User: The target is the DNA-binding transcriptional regulator RstA from Roseobacteraceae.

Target sequence: MLIVESDAALGRVWQRHLERHGIWVRLEHDQQGALDALGAMRCDLIILDIILTRSSAFAIADAAERRFPGVPILFVSKTSFFSDGSVFGLCANARAFVSADTPPDDLTAMVEHYARSG

Starting minibinder: HEFERIKRKFQGAKSRKEDESAMQDLQKAVADLLLRVKAGAPARERHRIHTEIISALNDLIAWADRQGEPLRELKIALEVLRDFVNIFMAQFN

Predicted complex (target, then binder):
């Protein structure tokens, strides 16, 4: 699976918890890294922060859908301004919208759920 | 009409919670218009919808920017929503 998160410390926290549950994880920090990963690997689930430094989360989501039609995306938000994220549900491959405050074990359970469906 | 109500709600907000409530209203108003695009709105209506949403977001972003640091997070969120709308609408060119 792929994580795209500009905050490297936060991304490593998520990566570490997922890897502890036997999930292989590639971590990228910007749009170019995410696009490179999408071209270099098979991707079955993406965790994607909607706020990225000098990058567009929604351009990444569009590229992911083109490369892997139907790939589930779990959007993450660091801000309470998108707490329910309902407008972003119009993105065809969005499966869930979660706060960055979500406990890592809860995030891992969501990943296991959507990856098992895949 | 709905965007003018939402702009007034943002401008009258006195707390982070009221800012969040106005943002929820904005997201719903935007989503309702984008659903009409997804349902097959003709090109003139798609252009009008895109222009109307972007105009409202640009006004809110400029207003939030003039408020400075207290509304920096809100400004960033508005910019993210604007980016989403532009990427979404590009699918229907």
């Amino acid at each position: 699976m792929l994580i795209v998160e500009s905050d490297a410390a936060l991304g490593r926290v998520w990566q570490r918890h997922l890897e502890r549950h036997g999930i292989w994880v590639r971590l990228e920090h910007d749009q170019q890294g995410a696009l490179d990963a999408l071209g270099a690997m098979r991707c079955d689930l993406i965790i994607l922060d909607i706020i990225l430094t000098r990058s567009s989360a929604f351009a990444i989501a569009d590229a992911a859908e083109r490369r892997f039609p139907g790939v589930p995306i779990l959007f993450v938000s660091k801000t309470s301004f998108f707490s329910d994220g309902s407008v972003f549900g119009l993105c065809a491959n969005a499966r869930a919208f979660v706060s960055a405050d979500t406990p890592p074990d809860d995030l891992t359970a969501m990943v296991e759920h959507y990856a098992r469906s895949g | 009409h709905e965007f003018e109500r939402i702009k007034r709600k943002f401008q009258g907000a006195k707390s982070r919670k009221e800012d969040e409530s106005a943002m929820q209203d904005l997201q719903k108003a935007v989503a309702d218009l984008l659903l009409r695009v997804k349902a097959g709105a003709p090109a003139r209506e798609r252009h009008r919808i895109h222009t109307e949403i972007i105009s409202a977001l640009n006004d809110l972003i400029a207003w939030a920017d003039r408020q400075g640091e207290p509304l920096r997070e809100l400004k960033i969120a508005l910019e993210v929503l604007r980016d989403f709308v532009n990427i979404f609408m590009a699918q229907f060119n």

Expert: All structures and outcomes here are computed predictions, untested by experiment.

User: What does changing the binder's glutamine 24 to arginine do to affinity?

Expert: Nothing meaningful is predicted, so the starting design remains the current lead. Gln24, in helix 2, only grazes the target's Ser83, and arginine finds no lasting partner.

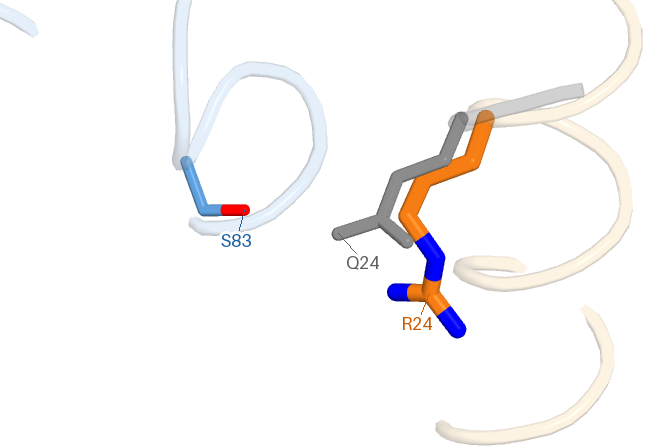
Glutamine 24 to arginine near target Ser83, with the old side chain gray, the new one orange and target residues blue. Only one of the repeated predictions is pictured each time, with dashes for its possible hydrogen bonds; only those that persist from model to model count as bonds in the text.

User: What would you expect from glutamine 27 to leucine with alanine 77 to phenylalanine?

Expert: Expect weaker binding. Gln27 in helix 2 hydrogen-bonds to the target's Phe81 backbone, which leucine cannot do. In helix 4, Phe77 keeps alanine's contacts with target Phe81 and Phe82 and adds Thr79, but the binder's Val80 loses target Phe82 and its Leu81 loses target Val87. Either change could be responsible.

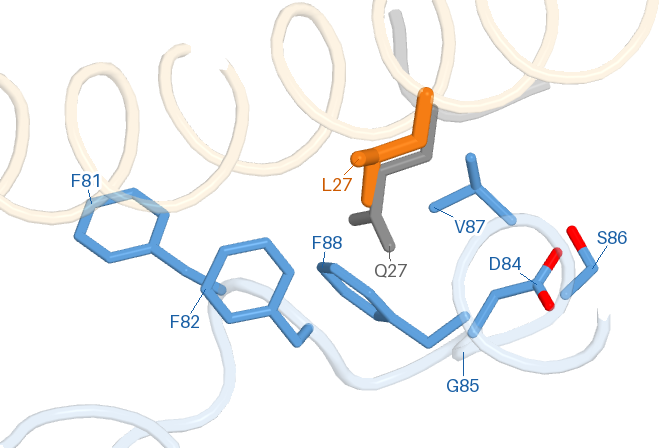
Glutamine 27 to leucine, with target residues including Phe81, Phe82 and Val87.

User: Would valine 80 to tyrosine with aspartate 83 to histidine help engage the target?

Expert: No, the pair should hinder engagement severely. In helix 4, His83 preserves the hydrogen bond to target Ser56, while Tyr80 keeps valine's partners, Phe58 and Phe82, and reaches Ile50, Ile51 and Phe88. The binder's Ile76 loses target Ile51, however. Crowding may outweigh the added contacts.

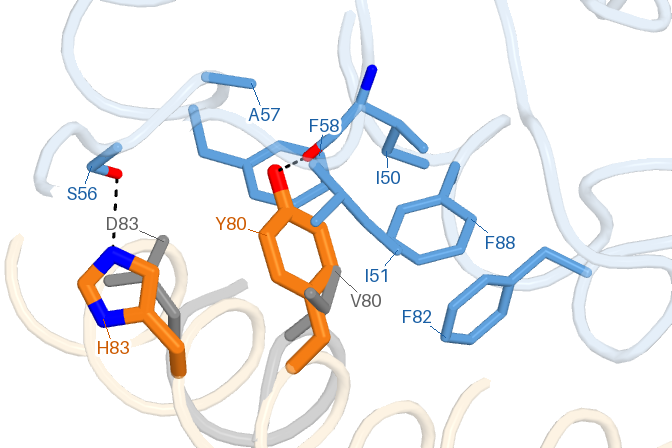
Valine 80 to tyrosine and aspartate 83 to histidine, around target Ile50, Ser56, Phe58 and Phe82.

User: Would glutamine 27 to asparagine with alanine 77 to leucine disrupt binding?

Expert: Yes, predicted binding is weaker. The shorter Asn27 touches target Phe82 but loses the backbone hydrogen bond. Leu77 adds target Ile51, yet the binder's Arg16 and Leu74 release target Ser80 and Phe81, respectively. Again, replacing Gln27 and enlarging Ala77 cannot be judged separately.

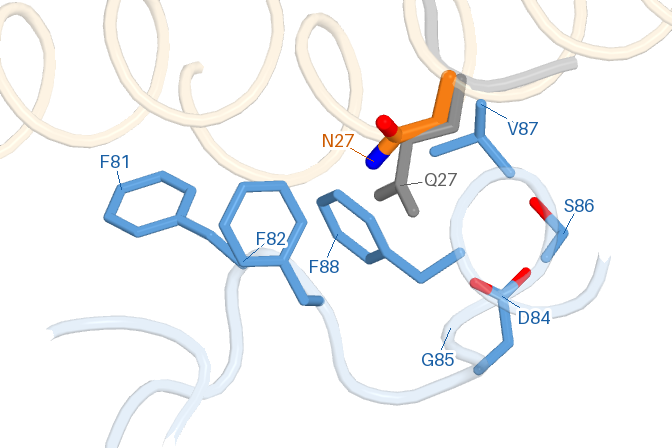
Glutamine 27 to asparagine near target Phe81, Phe82 and Val87.

User: Does leucine 81 to glycine hurt binding?

Expert: Yes, badly, by prediction, and no reliable bound arrangement emerges. The binder's Leu81 rests against target Val87. Glycine removes that hydrophobic side chain and probably destabilizes helix 4.

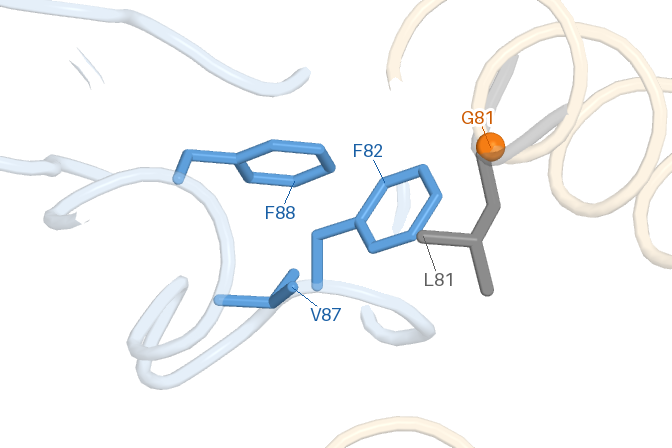
Leucine 81 to glycine, overlaid on the earlier pose beside target Phe82, Val87 and Phe88.

User: Which way does affinity shift with glutamine 27 to arginine and phenylalanine 84 to lysine?

Expert: Sharply downward, in the prediction, leaving the binder's placement uncertain. Phe84 in helix 4 nestles among the target's Phe58, Val87 and Phe88. Burying a charge there is plausibly costly, though replacing Gln27 may contribute.

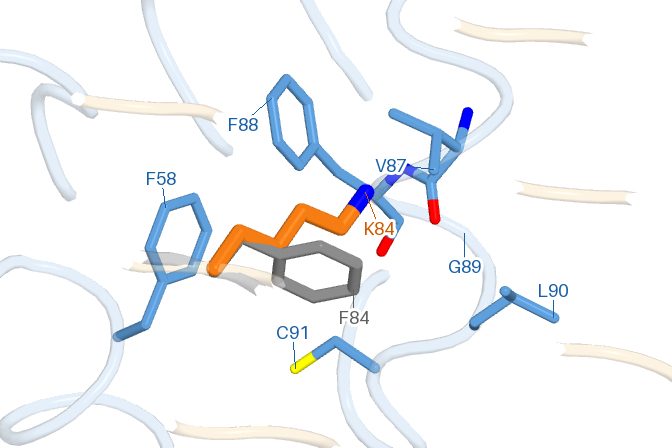
Phenylalanine 84 to lysine, overlaid on the earlier pose near target Phe58, Val87 and Phe88.

User: What does leucine 34 to methionine do to affinity?

Expert: Predicted affinity holds steady. Both hydrophobic side chains reach from helix 2 to the target's Leu90, apparently serving equally well. The current lead is still the starting design.

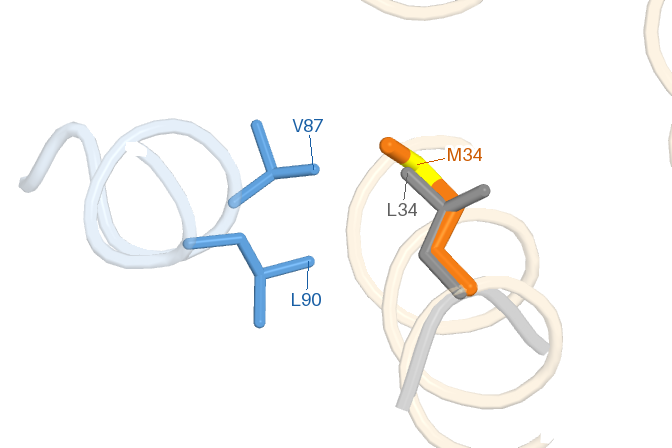
Leucine 34 to methionine beside target Val87 and Leu90.

User: What would you expect from histidine 47 to tyrosine with isoleucine 87 to valine?

Expert: Expect stronger binding, and both changes enter the current lead. Position 47 in helix 3 has no persistent target contact either way, and the binder's Val87 in helix 4 meets target Phe58 as isoleucine does. The contacts neither explain the gain nor show which change supplies it.

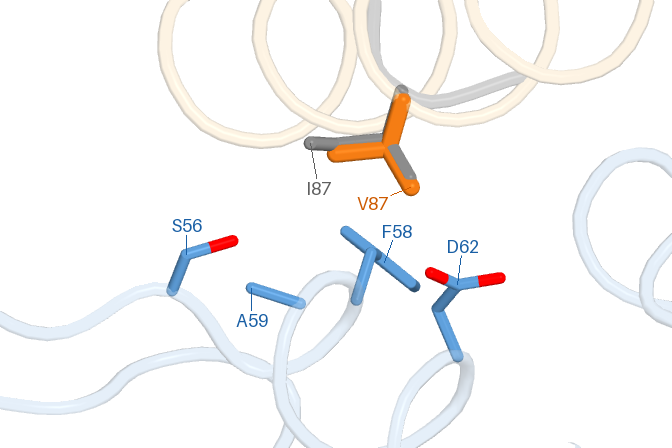
Isoleucine 87 to valine near target Ser56, Phe58, Ala59 and Asp62.

User: Would aspartate 19 to leucine help engagement?

Expert: Yes, it should help, and Leu19 joins the current lead. Both residues lie against the target's Phe81 from helix 2, but a hydrophobic side chain probably suits that aromatic ring better than a carboxylate, which prefers water.

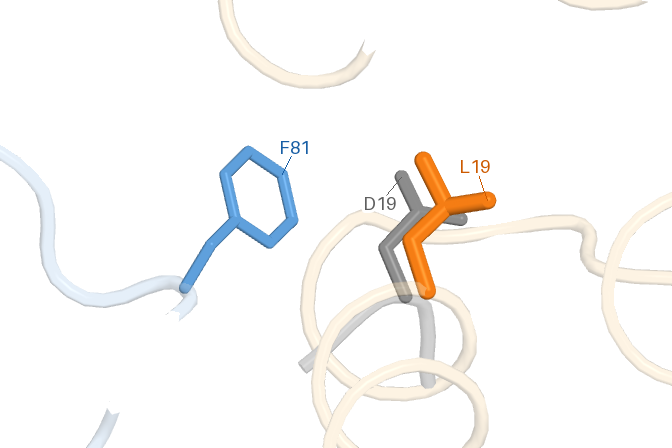
Aspartate 19 to leucine beside target Phe81.

User: Would leucine 35 to phenylalanine disrupt binding?

Expert: No, predicted binding looks undisturbed, though the change is not kept. Leu35 in helix 2 leans on target Leu90, which phenylalanine only brushes, so this contact seems forgiving.

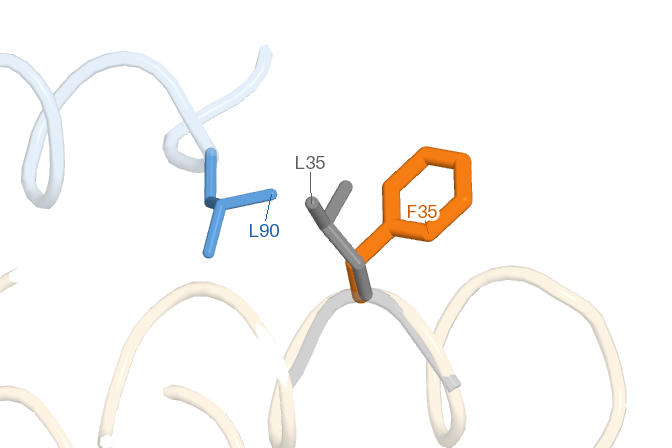
Leucine 35 to phenylalanine beside target Leu90.

User: Does proline 42 to serine with phenylalanine 92 to tyrosine hurt binding?

Expert: No, modelled binding is essentially unchanged, and the current lead stays. Neither position 42, in a loop, nor position 92, in helix 4, engages the target consistently before or after.

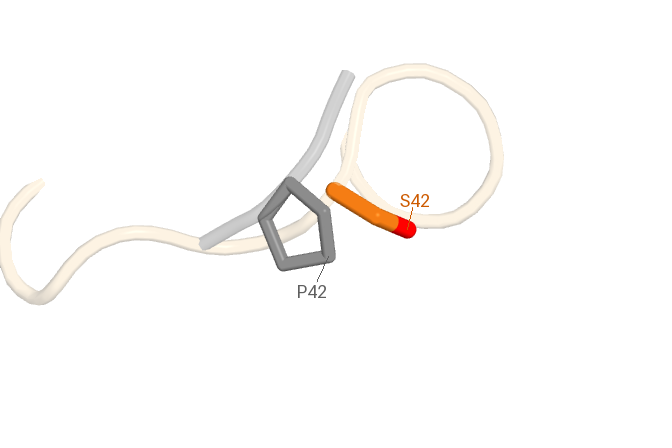
Proline 42 to serine, with no target residue close enough to show.

User: Predict the affinity shift for glutamate 73 to leucine with valine 87 to proline.

Expert: Downward, and likely by a lot. In the current lead, Glu73 of helix 4 hydrogen-bonds to target Thr79 and touches Phe81; leucine merely skims Phe81. Pro87 still meets target Phe58 but may distort that helix. The binder's Gln27 and Ala31 lose target Val87 while its Val30 gains it, suggesting a shifted fit.

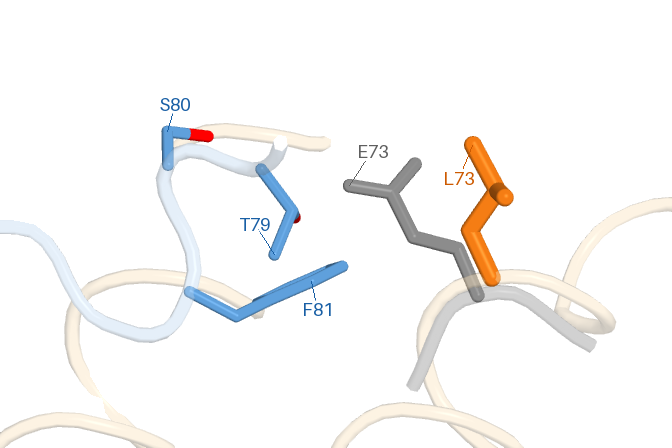
Glutamate 73 to leucine near target Thr79, Ser80 and Phe81.

User: What do arginine 16 to leucine and glutamate 20 to asparagine do to affinity?

Expert: They lower predicted affinity. Both original helix 2 residues hydrogen-bond to target Ser80 and flank Phe81. Asn20 keeps its bond, but Leu16 cannot. The binder's Leu19 also loses target Phe81, and its Glu73 loses target Thr79, so the surrounding network seems to loosen.

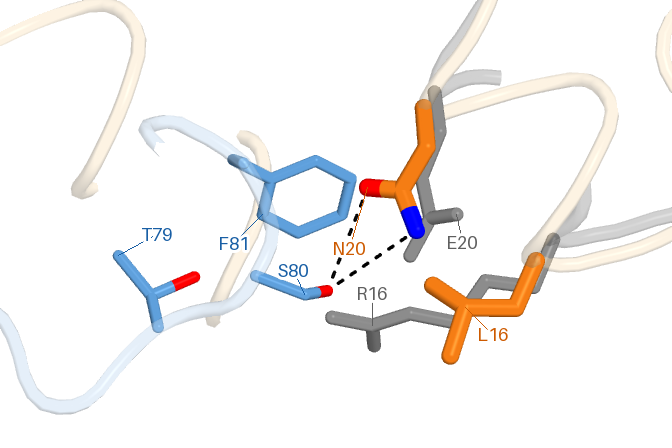
Arginine 16 to leucine and glutamate 20 to asparagine, near target Thr79, Ser80 and Phe81.

User: What would you expect from asparagine 93 to glutamine?

Expert: Expect roughly unchanged binding, leaving the current lead in place. This is the binder's C-terminal residue, and neither amide settles against the target.

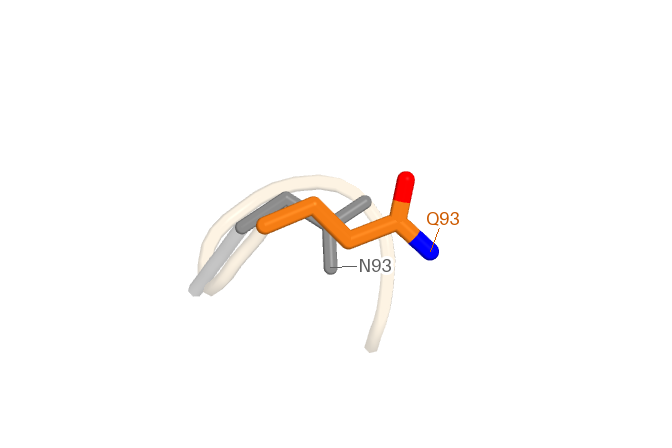
Asparagine 93 to glutamine, with no target residue within drawing range.

User: Would glutamate 73 to aspartate with valine 80 to alanine help engagement?

Expert: No, it should hinder engagement. Asp73 keeps the charge but loses the hydrogen bond to target Thr79. Ala80 retains target Phe82 but gives up Ile50 and Phe58, which valine touches in the current lead. Both side chains may simply be too short.

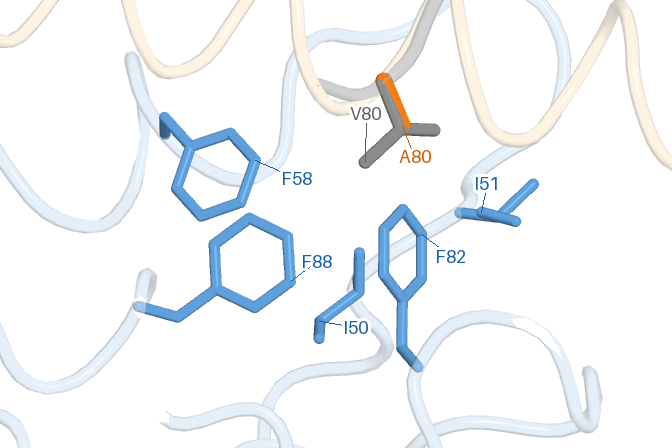
Valine 80 to alanine among target Ile50, Ile51, Phe58, Phe82 and Phe88.

User: Would arginine 16 to lysine with alanine 77 to glutamate disrupt binding?

Expert: Yes, predicted binding suffers greatly. Lys16 stays against target Phe81 but loses the bond to Ser80. Glu77 gains hydrogen bonds to the target's Phe81 and Phe82 backbone, yet the binder's Glu20 and Glu73 lose theirs to target Ser80 and Thr79. A larger, charged residue at 77 may unsettle its neighbors, though lysine could share the blame.

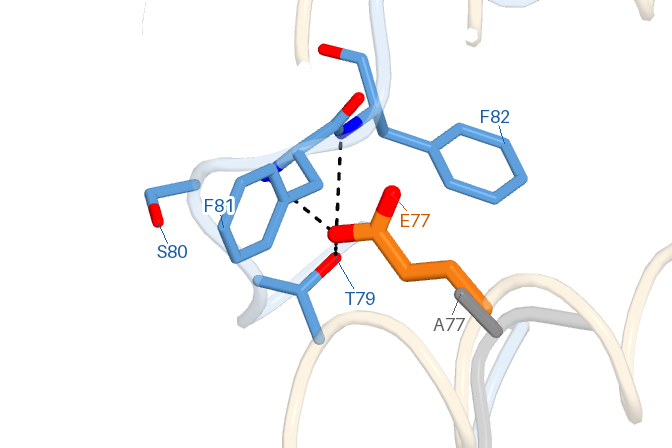
Alanine 77 to glutamate beside target Thr79, Ser80, Phe81 and Phe82.

User: Which design comes out best, and what does this target want?

Expert: The best combines aspartate 19 to leucine, histidine 47 to tyrosine and isoleucine 87 to valine. It is predicted to bind far better than the starting design, with a confidently modelled interface.

Final sequence: HEFERIKRKFQGAKSRKELESAMQDLQKAVADLLLRVKAGAPARERYRIHTEIISALNDLIAWADRQGEPLRELKIALEVLRDFVNVFMAQFN

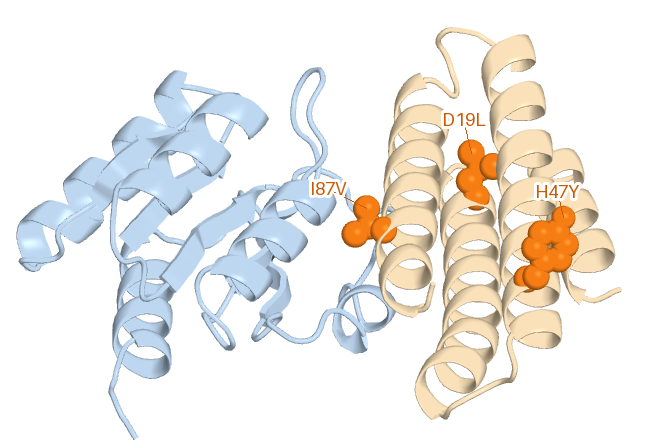
The whole final complex, with the target pale blue, the binder pale orange and side chains differing from the start as orange spheres.

The predictions favor hydrophobic side chains on binder helices 2 and 4: Leu19, Met23, Leu74 and Ala77 around target Phe81; Val80, Phe84 and Val87 against target Phe58; Leu81 against target Val87; and leucine or methionine at 34 beside target Leu90.

They also favor polar side chains with enough reach to hydrogen-bond: the binder's Arg16 and Glu20 to target Ser80, Gln27 to the target's Phe81 backbone, and Glu73 to target Thr79.

Avoid glycine at binder position 81. Mostly paired changes also argue, less conclusively, against enlarging Ala77, resizing Val80, placing charge at 84, introducing proline at 87, or replacing Arg16, Gln27 or Glu73. Extra contacts do not ensure better predicted binding, particularly when established ones disappear.